Researcher: The target is a DUF177 domain-containing protein from Bacillota, possibly a single domain of it: MMILDVKKLNGLKEYSGKAEFAFDPPEDLIDIPYVSFGGNAVAKISYDIFENGEVEISGEVKYRLKGLCSGCLKETETEVTGGIEARYTRNGDGEDYAYDGNIIDLKELFYDSIVWSMPRALSCGEDCKGVEY

The starting design is an 80-residue minibinder: NSSSSSSRLSERQQRAFRRAARRIAKSRGAGNLSPKQMQRVARAVMALRDRVGHPVTEEEAIELIKDEVDEALAEIFAGQ

Structure prediction before any mutation:
Amino acid sequence: MMILDVKKLNGLKEYSGKAEFAFDPPEDLIDIPYVSFGGNAVAKISYDIFENGEVEISGEVKYRLKGLCSGCLKETETEVTGGIEARYTRNGDGEDYAYDGNIIDLKELFYDSIVWSMPRALSCGEDCKGVEY
Amino acid sequence: NSSSSSSRLSERQQRAFRRAARRIAKSRGAGNLSPKQMQRVARAVMALRDRVGHPVTEEEAIELIKDEVDEALAEIFAGQ
């Protein structure tokens, strides 16, 4: 389960740390025709927990897209990195993410990072047709 | 000194536009978008985002994308 247990971490006095999560992103996050995820996504984060309940999270999610290159139509697979920078506040009084209680559900954050990093089209890179022969 | 723009949107710019879009949606009573609904919003503003050739603040992003986010939200909820 993709969570930060803020109460447990506070009780252990672990106010900063790192975590890694592997997950299967839902295919409906992709809106590129004939493209699918090429396996698990991996999020690697650092967190800082403050006495007022604010939690700052930074890191990245890496995921793979596979399908046809939009330029040359060859089958290709590429890795995309989405940024993770978020601030969680209790009771929704901040301008970013919110949580209630003692647990942050990271699912929304990781899915947002994929959505906002998703390219418009799949590309096999600079060696795609005619750039330089 | 920061680098000039690259062929891909920086992580900082991704965050600025994500936060701008979330704030606009929240102010319209649509703060709990599903992942697919959020994707439609992100897609709707992507062309504007890509046309901006320089870094912008979150406040500048709000002004740039406000109308596109409003149009996307109207389409999302009209299709229900």

Where does it sit?

Modeller: Binder helix 1 runs along the target's strand at G83 to E85 and past an acidic patch formed by D96, E108 and D112. Helix 2 reaches the target's L29, D31 and R120, and both helices touch its W116. All structures and outcomes here are computed, not measured, so real binding may differ.

Researcher: The first step is A47L in helix 2, where the binder's alanine just grazes the target's R120. What does it do to the strength of the complex?

Modeller: Nothing notable is predicted. L47 rests against R120, but the added contact brings no clear benefit, so we keep the starting design.

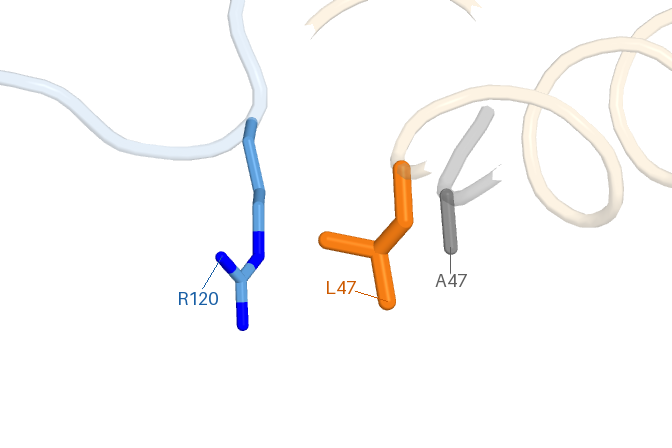
A47L beside the target's R120, with the old side chain gray, the new one orange and target residues blue, as in all the close-ups. Throughout, dashed lines are the polar contacts of just the one model drawn; some don't hold up in repeat predictions, and the text doesn't count them.

Researcher: Take K26E with A42Q. The binder's K26, in helix 1, brushes the target's G92 and G94, while A42, in helix 2, lies against W116. Can you tell me whether the pair damages the interface?

Modeller: Yes, binding likely suffers badly, and no reliable pose emerges. Glutamate may be repelled by the acidic loop, and glutamine may crowd W116, but the two effects can't be separated. Both edits are dropped.

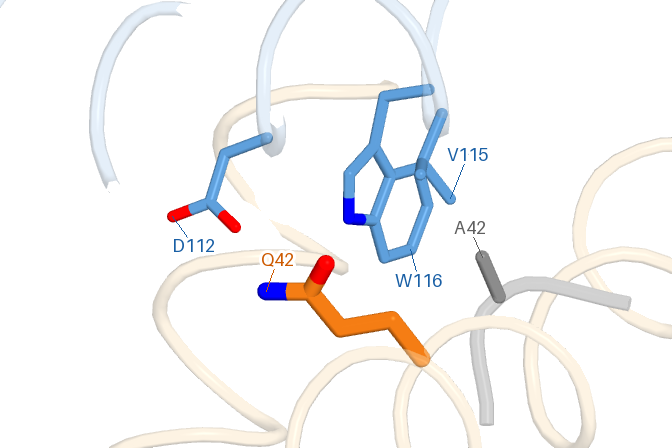
A42Q with the target's D112, V115 and W116.

Researcher: The binder's Q14, in helix 1, hydrogen bonds to the backbone of the target's G83 and touches S117. Judge the Q14W variant: does binding drop?

Modeller: Yes, it is predicted to drop, with the binder's placement left uncertain. Tryptophan may be too bulky for a spot so close to the target's backbone. Q14 stays.

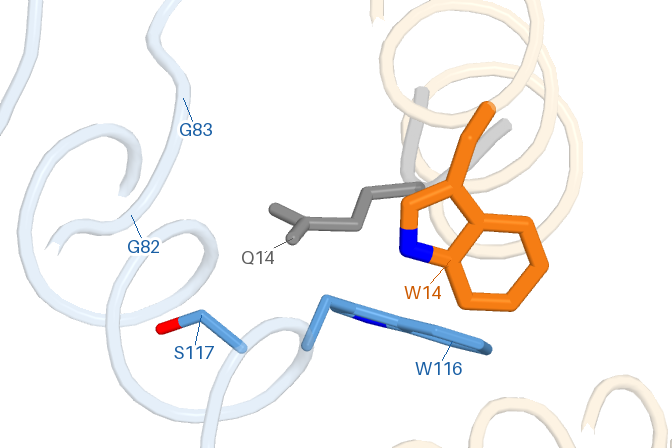
Q14W overlaid on the earlier pose, with the target's G82, G83, W116 and S117.

Researcher: Suppose the best design so far acquires A47K, at the alanine that grazes the target's R120. Which way would binding move?

Modeller: Downward, most likely, and there is no dependable pose. Since leucine is tolerated here, I suspect the positive charge beside R120 more than the added size. We keep alanine.

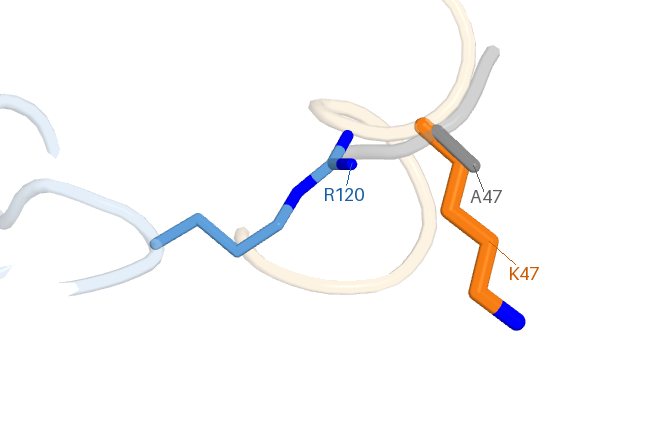
A47K near the target's R120.

Researcher: Now A21L with R43Y. The binder's A21, in helix 1, touches the target's W116, and R43, in helix 2, forms a salt bridge with D31. What do they do to the complex?

Modeller: They are predicted to weaken it greatly, leaving no trustworthy pose. Leucine could crowd W116, and tyrosine cannot supply the charge that pairs with D31. Either could be responsible, and neither is kept.

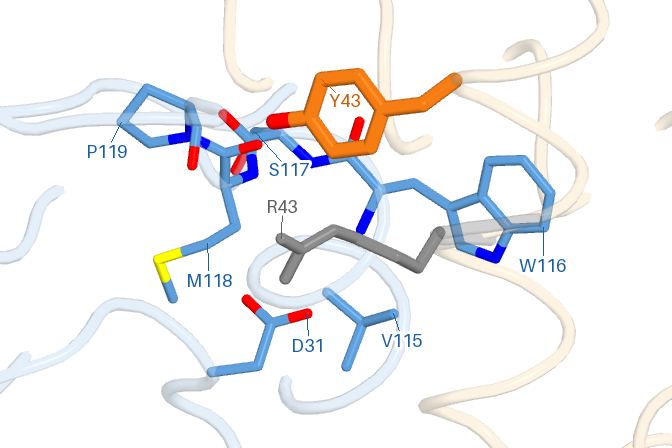
R43Y overlaid on the earlier pose, with the target's D31 and V115 through P119.

Researcher: The binder's Q39, in helix 2, hydrogen bonds to the backbone of the target's L29 and lies against D31 and V115. Does Q39R damage the interface?

Modeller: Yes, binding likely suffers, and the binder has no convincing placement. Despite the nearby acids, arginine may be too long to take over glutamine's fit against the backbone. Q39 remains.

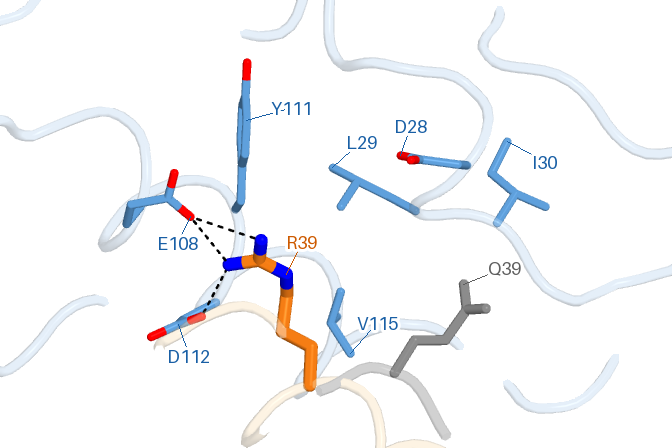
Q39R among the target's D28, L29, I30, E108, Y111, D112 and V115.

Researcher: The binder's R18, in helix 1, pairs with the target's D96, hydrogen bonds to Y97 and the E85 backbone, and rests on Y97 and W116. Judge R18Q: does binding drop?

Modeller: No, predicted binding climbs sharply. Q18 keeps only the W116 contact. The binder's R19 shifts from D96 to E95, while R22 and K26 gain hydrogen bonds to the backbone of E95 and G94, respectively. The shorter side chain may let that target loop settle against helix 1. This becomes the best design so far.

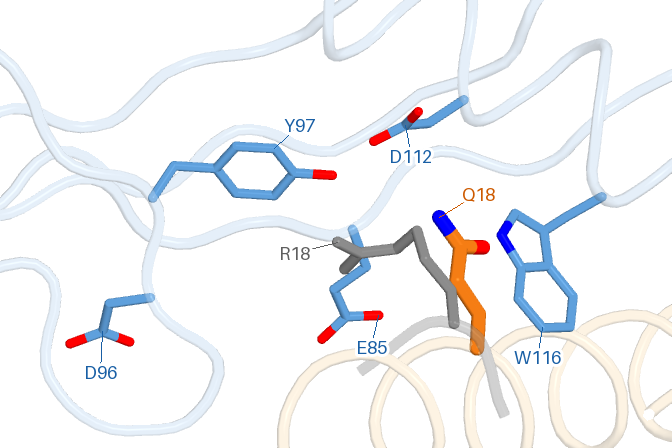
R18Q with the target's E85, D96, Y97, D112 and W116.

Researcher: If that design acquires R15F, replacing a helix 1 arginine that forms a salt bridge with the target's E85, which way would binding move?

Modeller: Upward, most likely. F15 lies across the target's G83, I84 and E85. Glycine has no side chain and leaves a flat patch of strand, and covering it with a ring is probably worth more than the salt bridge. R15F is carried forward with R18Q.

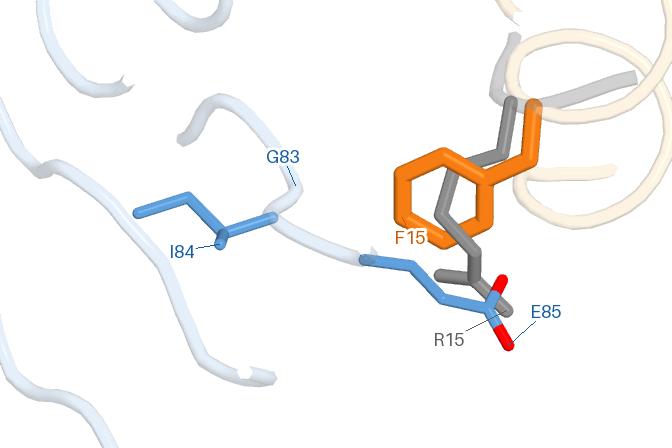
R15F beside the target's G83, I84 and E85.

Researcher: The binder's E11, in helix 1, now only skims the target's G83. What does E11D do to the strength of the complex?

Modeller: Nothing notable is expected. The shorter aspartate has no lasting contact with the target, which suggests that the original touch contributes little. E11 stays.

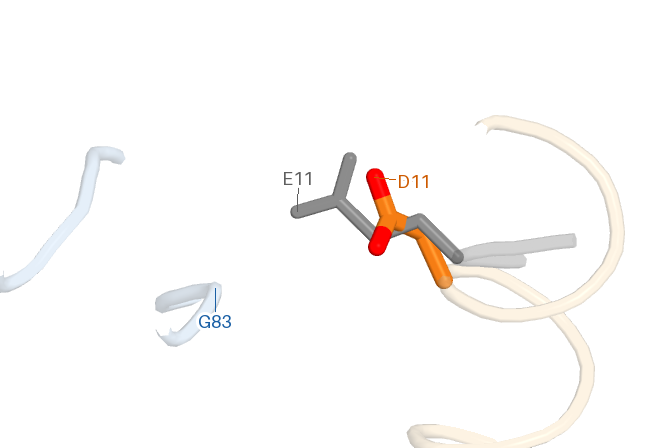
E11D near the target's G83.

Researcher: At this point the binder's K26 hydrogen bonds to the backbone of the target's G92 and D96. Can you tell me whether K26R damages the interface?

Modeller: No, binding likely holds. R26 keeps the bond to G92 and loses the one to D96, while the binder's R22 gains a salt bridge with D96. Either long, positive side chain seems to suit this loop. We stay with lysine.

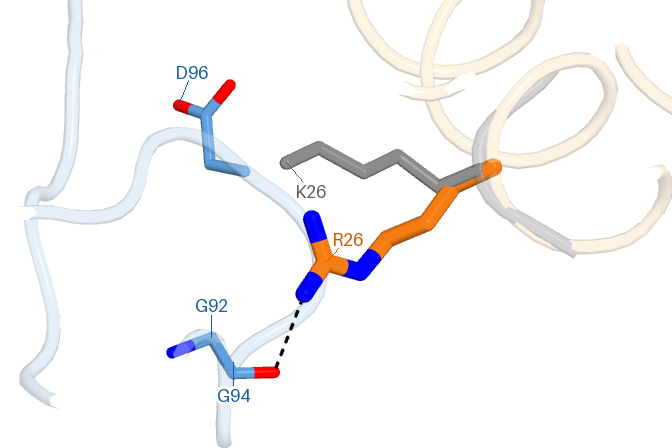
K26R with the target's G92, G94 and D96.

Researcher: The binder's F17, in helix 1, makes only glancing contact with the target's W116. Judge F17E: does binding drop?

Modeller: Yes, the prediction is a drop. E17 also just grazes W116, so its contacts don't explain the loss. Perhaps the ring supports the binder's own packing, or another acid is unwelcome near an acidic target. The edit is dropped.

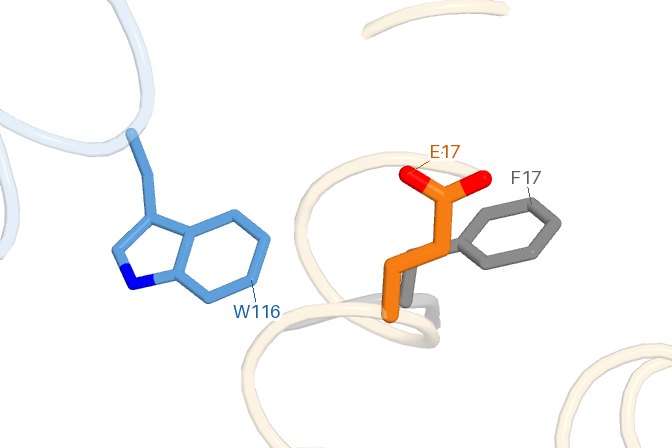
F17E near the target's W116.

Researcher: Suppose the best design so far acquires Q18Y, where the binder's glutamine rests on the target's W116. Which direction would binding move?

Modeller: Downward, most likely. Y18 hydrogen bonds to the target's Y97 and D112 and touches W116, but the binder's Q14 loses a hydrogen bond to the W116 backbone. Arginine and tyrosine both make more contacts here than glutamine and both fare worse, so larger side chains may disturb the surrounding fit. We keep Q18.

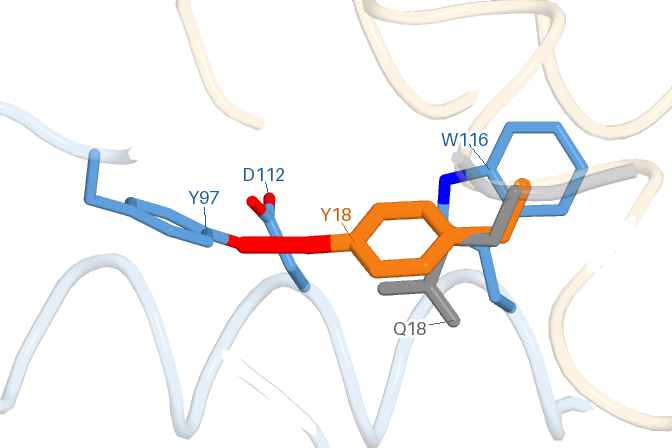
Q18Y with the target's Y97, D112 and W116.

Researcher: Now E11D together with K26Q. The binder's E11 skims the target's G83, and K26 bonds to the backbone of G92 and D96. What happens to the strength of the complex?

Modeller: It is predicted to weaken greatly, and the binder adopts a different pose, with D11 near the target's D28 and Q26 against R120. Since E11D alone changes little, K26Q is the likelier cause. With arginine tolerated, this suggests that the loop needs length and positive charge at binder position 26. Neither edit is kept.

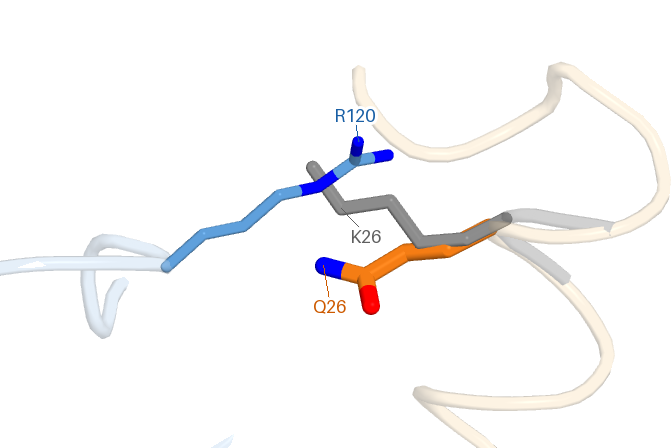
K26Q with the target's R120, with the two designs superimposed.

Researcher: The binder's R22, in helix 1, forms salt bridges with the target's E108 and D112, bonds to the backbone of E95 and D96, and lies against Y97. Does R22F damage the interface?

Modeller: Yes, binding likely suffers severely, and no credible pose remains. Phenylalanine might still touch Y97, but it can neither balance the acids nor donate those hydrogen bonds, which probably explains the loss. R22 stays.

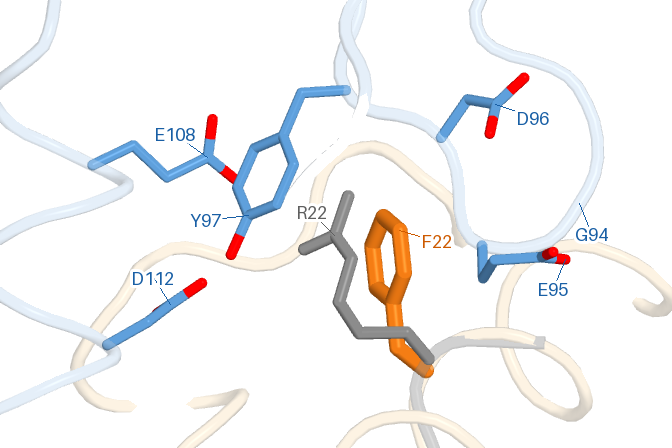
R22F overlaid on the earlier pose, with the target's G94 through Y97, E108 and D112.

Researcher: The binder's Q39 now hydrogen bonds to the backbone of the target's D28 and L29 and touches D31. Judge Q39N: does binding drop?

Modeller: Yes, it is expected to drop. N39 touches V115 but makes neither hydrogen bond. Asparagine has the same amide on a chain one carbon shorter, and arginine also does worse, so glutamine's particular reach seems to matter. We keep it.

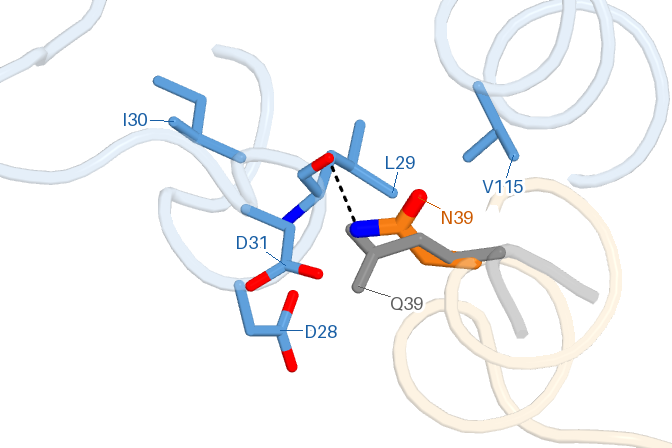
Q39N with the target's D28 through D31 and V115.

Researcher: If the best design so far acquires F77R, at a helix 3 position with no lasting target contact, where would binding go?

Modeller: Probably nowhere; it stays flat. R77 makes no lasting contact either. Elsewhere, the binder's R8 and L9 gain contacts while Q14, A21 and P35 lose some, with no clear net effect. The edit is not carried forward.

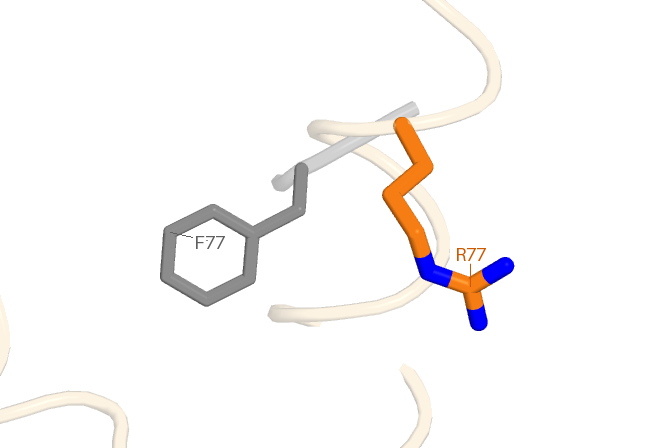
F77R with the two designs superimposed and no target residue close enough to draw.

Researcher: Take S5L with F17Y, both in helix 1. The binder's S5 has no persistent target contact, and F17 grazes W116. What do they do to the strength of the complex?

Modeller: They are predicted to strengthen it, and both are kept. L5 makes no lasting contact and Y17 still only grazes W116, so the contacts don't explain the gain. Leucine favors a helix more than serine does, and tyrosine preserves the ring that glutamate lacks, but neither edit can be credited alone.

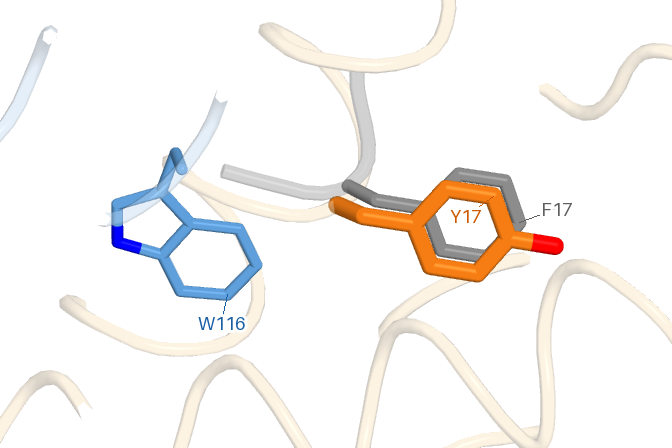
F17Y near the target's W116.

Researcher: Which design is best overall?

Modeller: The one carrying S5L, R15F, F17Y and R18Q. It has a confidently modelled interface and is predicted to bind far better than the starting design.

Its sequence is: NSSSLSSRLSERQQFAYQRAARRIAKSRGAGNLSPKQMQRVARAVMALRDRVGHPVTEEEAIELIKDEVDEALAEIFAGQ

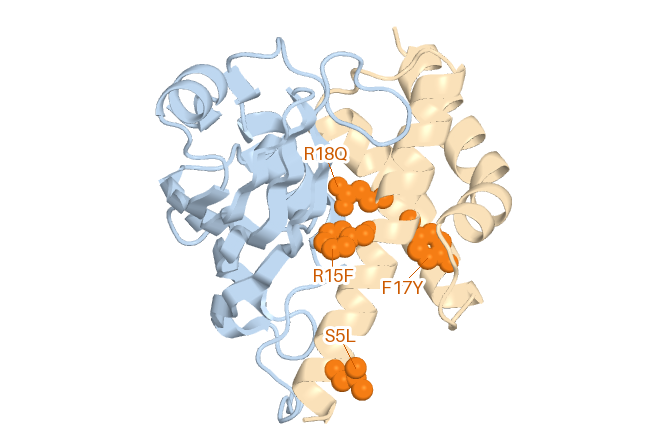
The whole final complex, with the target pale blue, the binder pale orange and the side chains that differ from the start as orange spheres.

Researcher: So what does this target want from a binder?

Modeller: The predictions favor a close fit around the target's W116, made by the binder's Q14, Q18, A21, M38, A42, V45 and M46. Glutamine is preferred to the larger residues tried at 14 and 18. Keeping 21 and 42 small looks prudent, though each changes only as part of a pair. A ring at binder position 15 suits the target's strand at G83 to E85, and an aromatic residue is favored over an acid at 17.

They also favor positive side chains facing the target's acidic patch and loop: arginine at binder position 22 for E108, D112 and the loop backbone, and lysine or arginine at 26. In helix 2, glutamine at 39 has the reach for the target's D28 and L29 backbone. The binder's R43 and D50 pair with the target's D31 and R120, though neither is tested alone.

Avoid crowding W116, removing the charge at 22 or 26, changing the length at 39, or placing lysine at 47 beside the target's R120. Extra contacts are no guarantee, since at both 15 and 18 the predictions favor giving up a salt bridge, apparently for a better fit.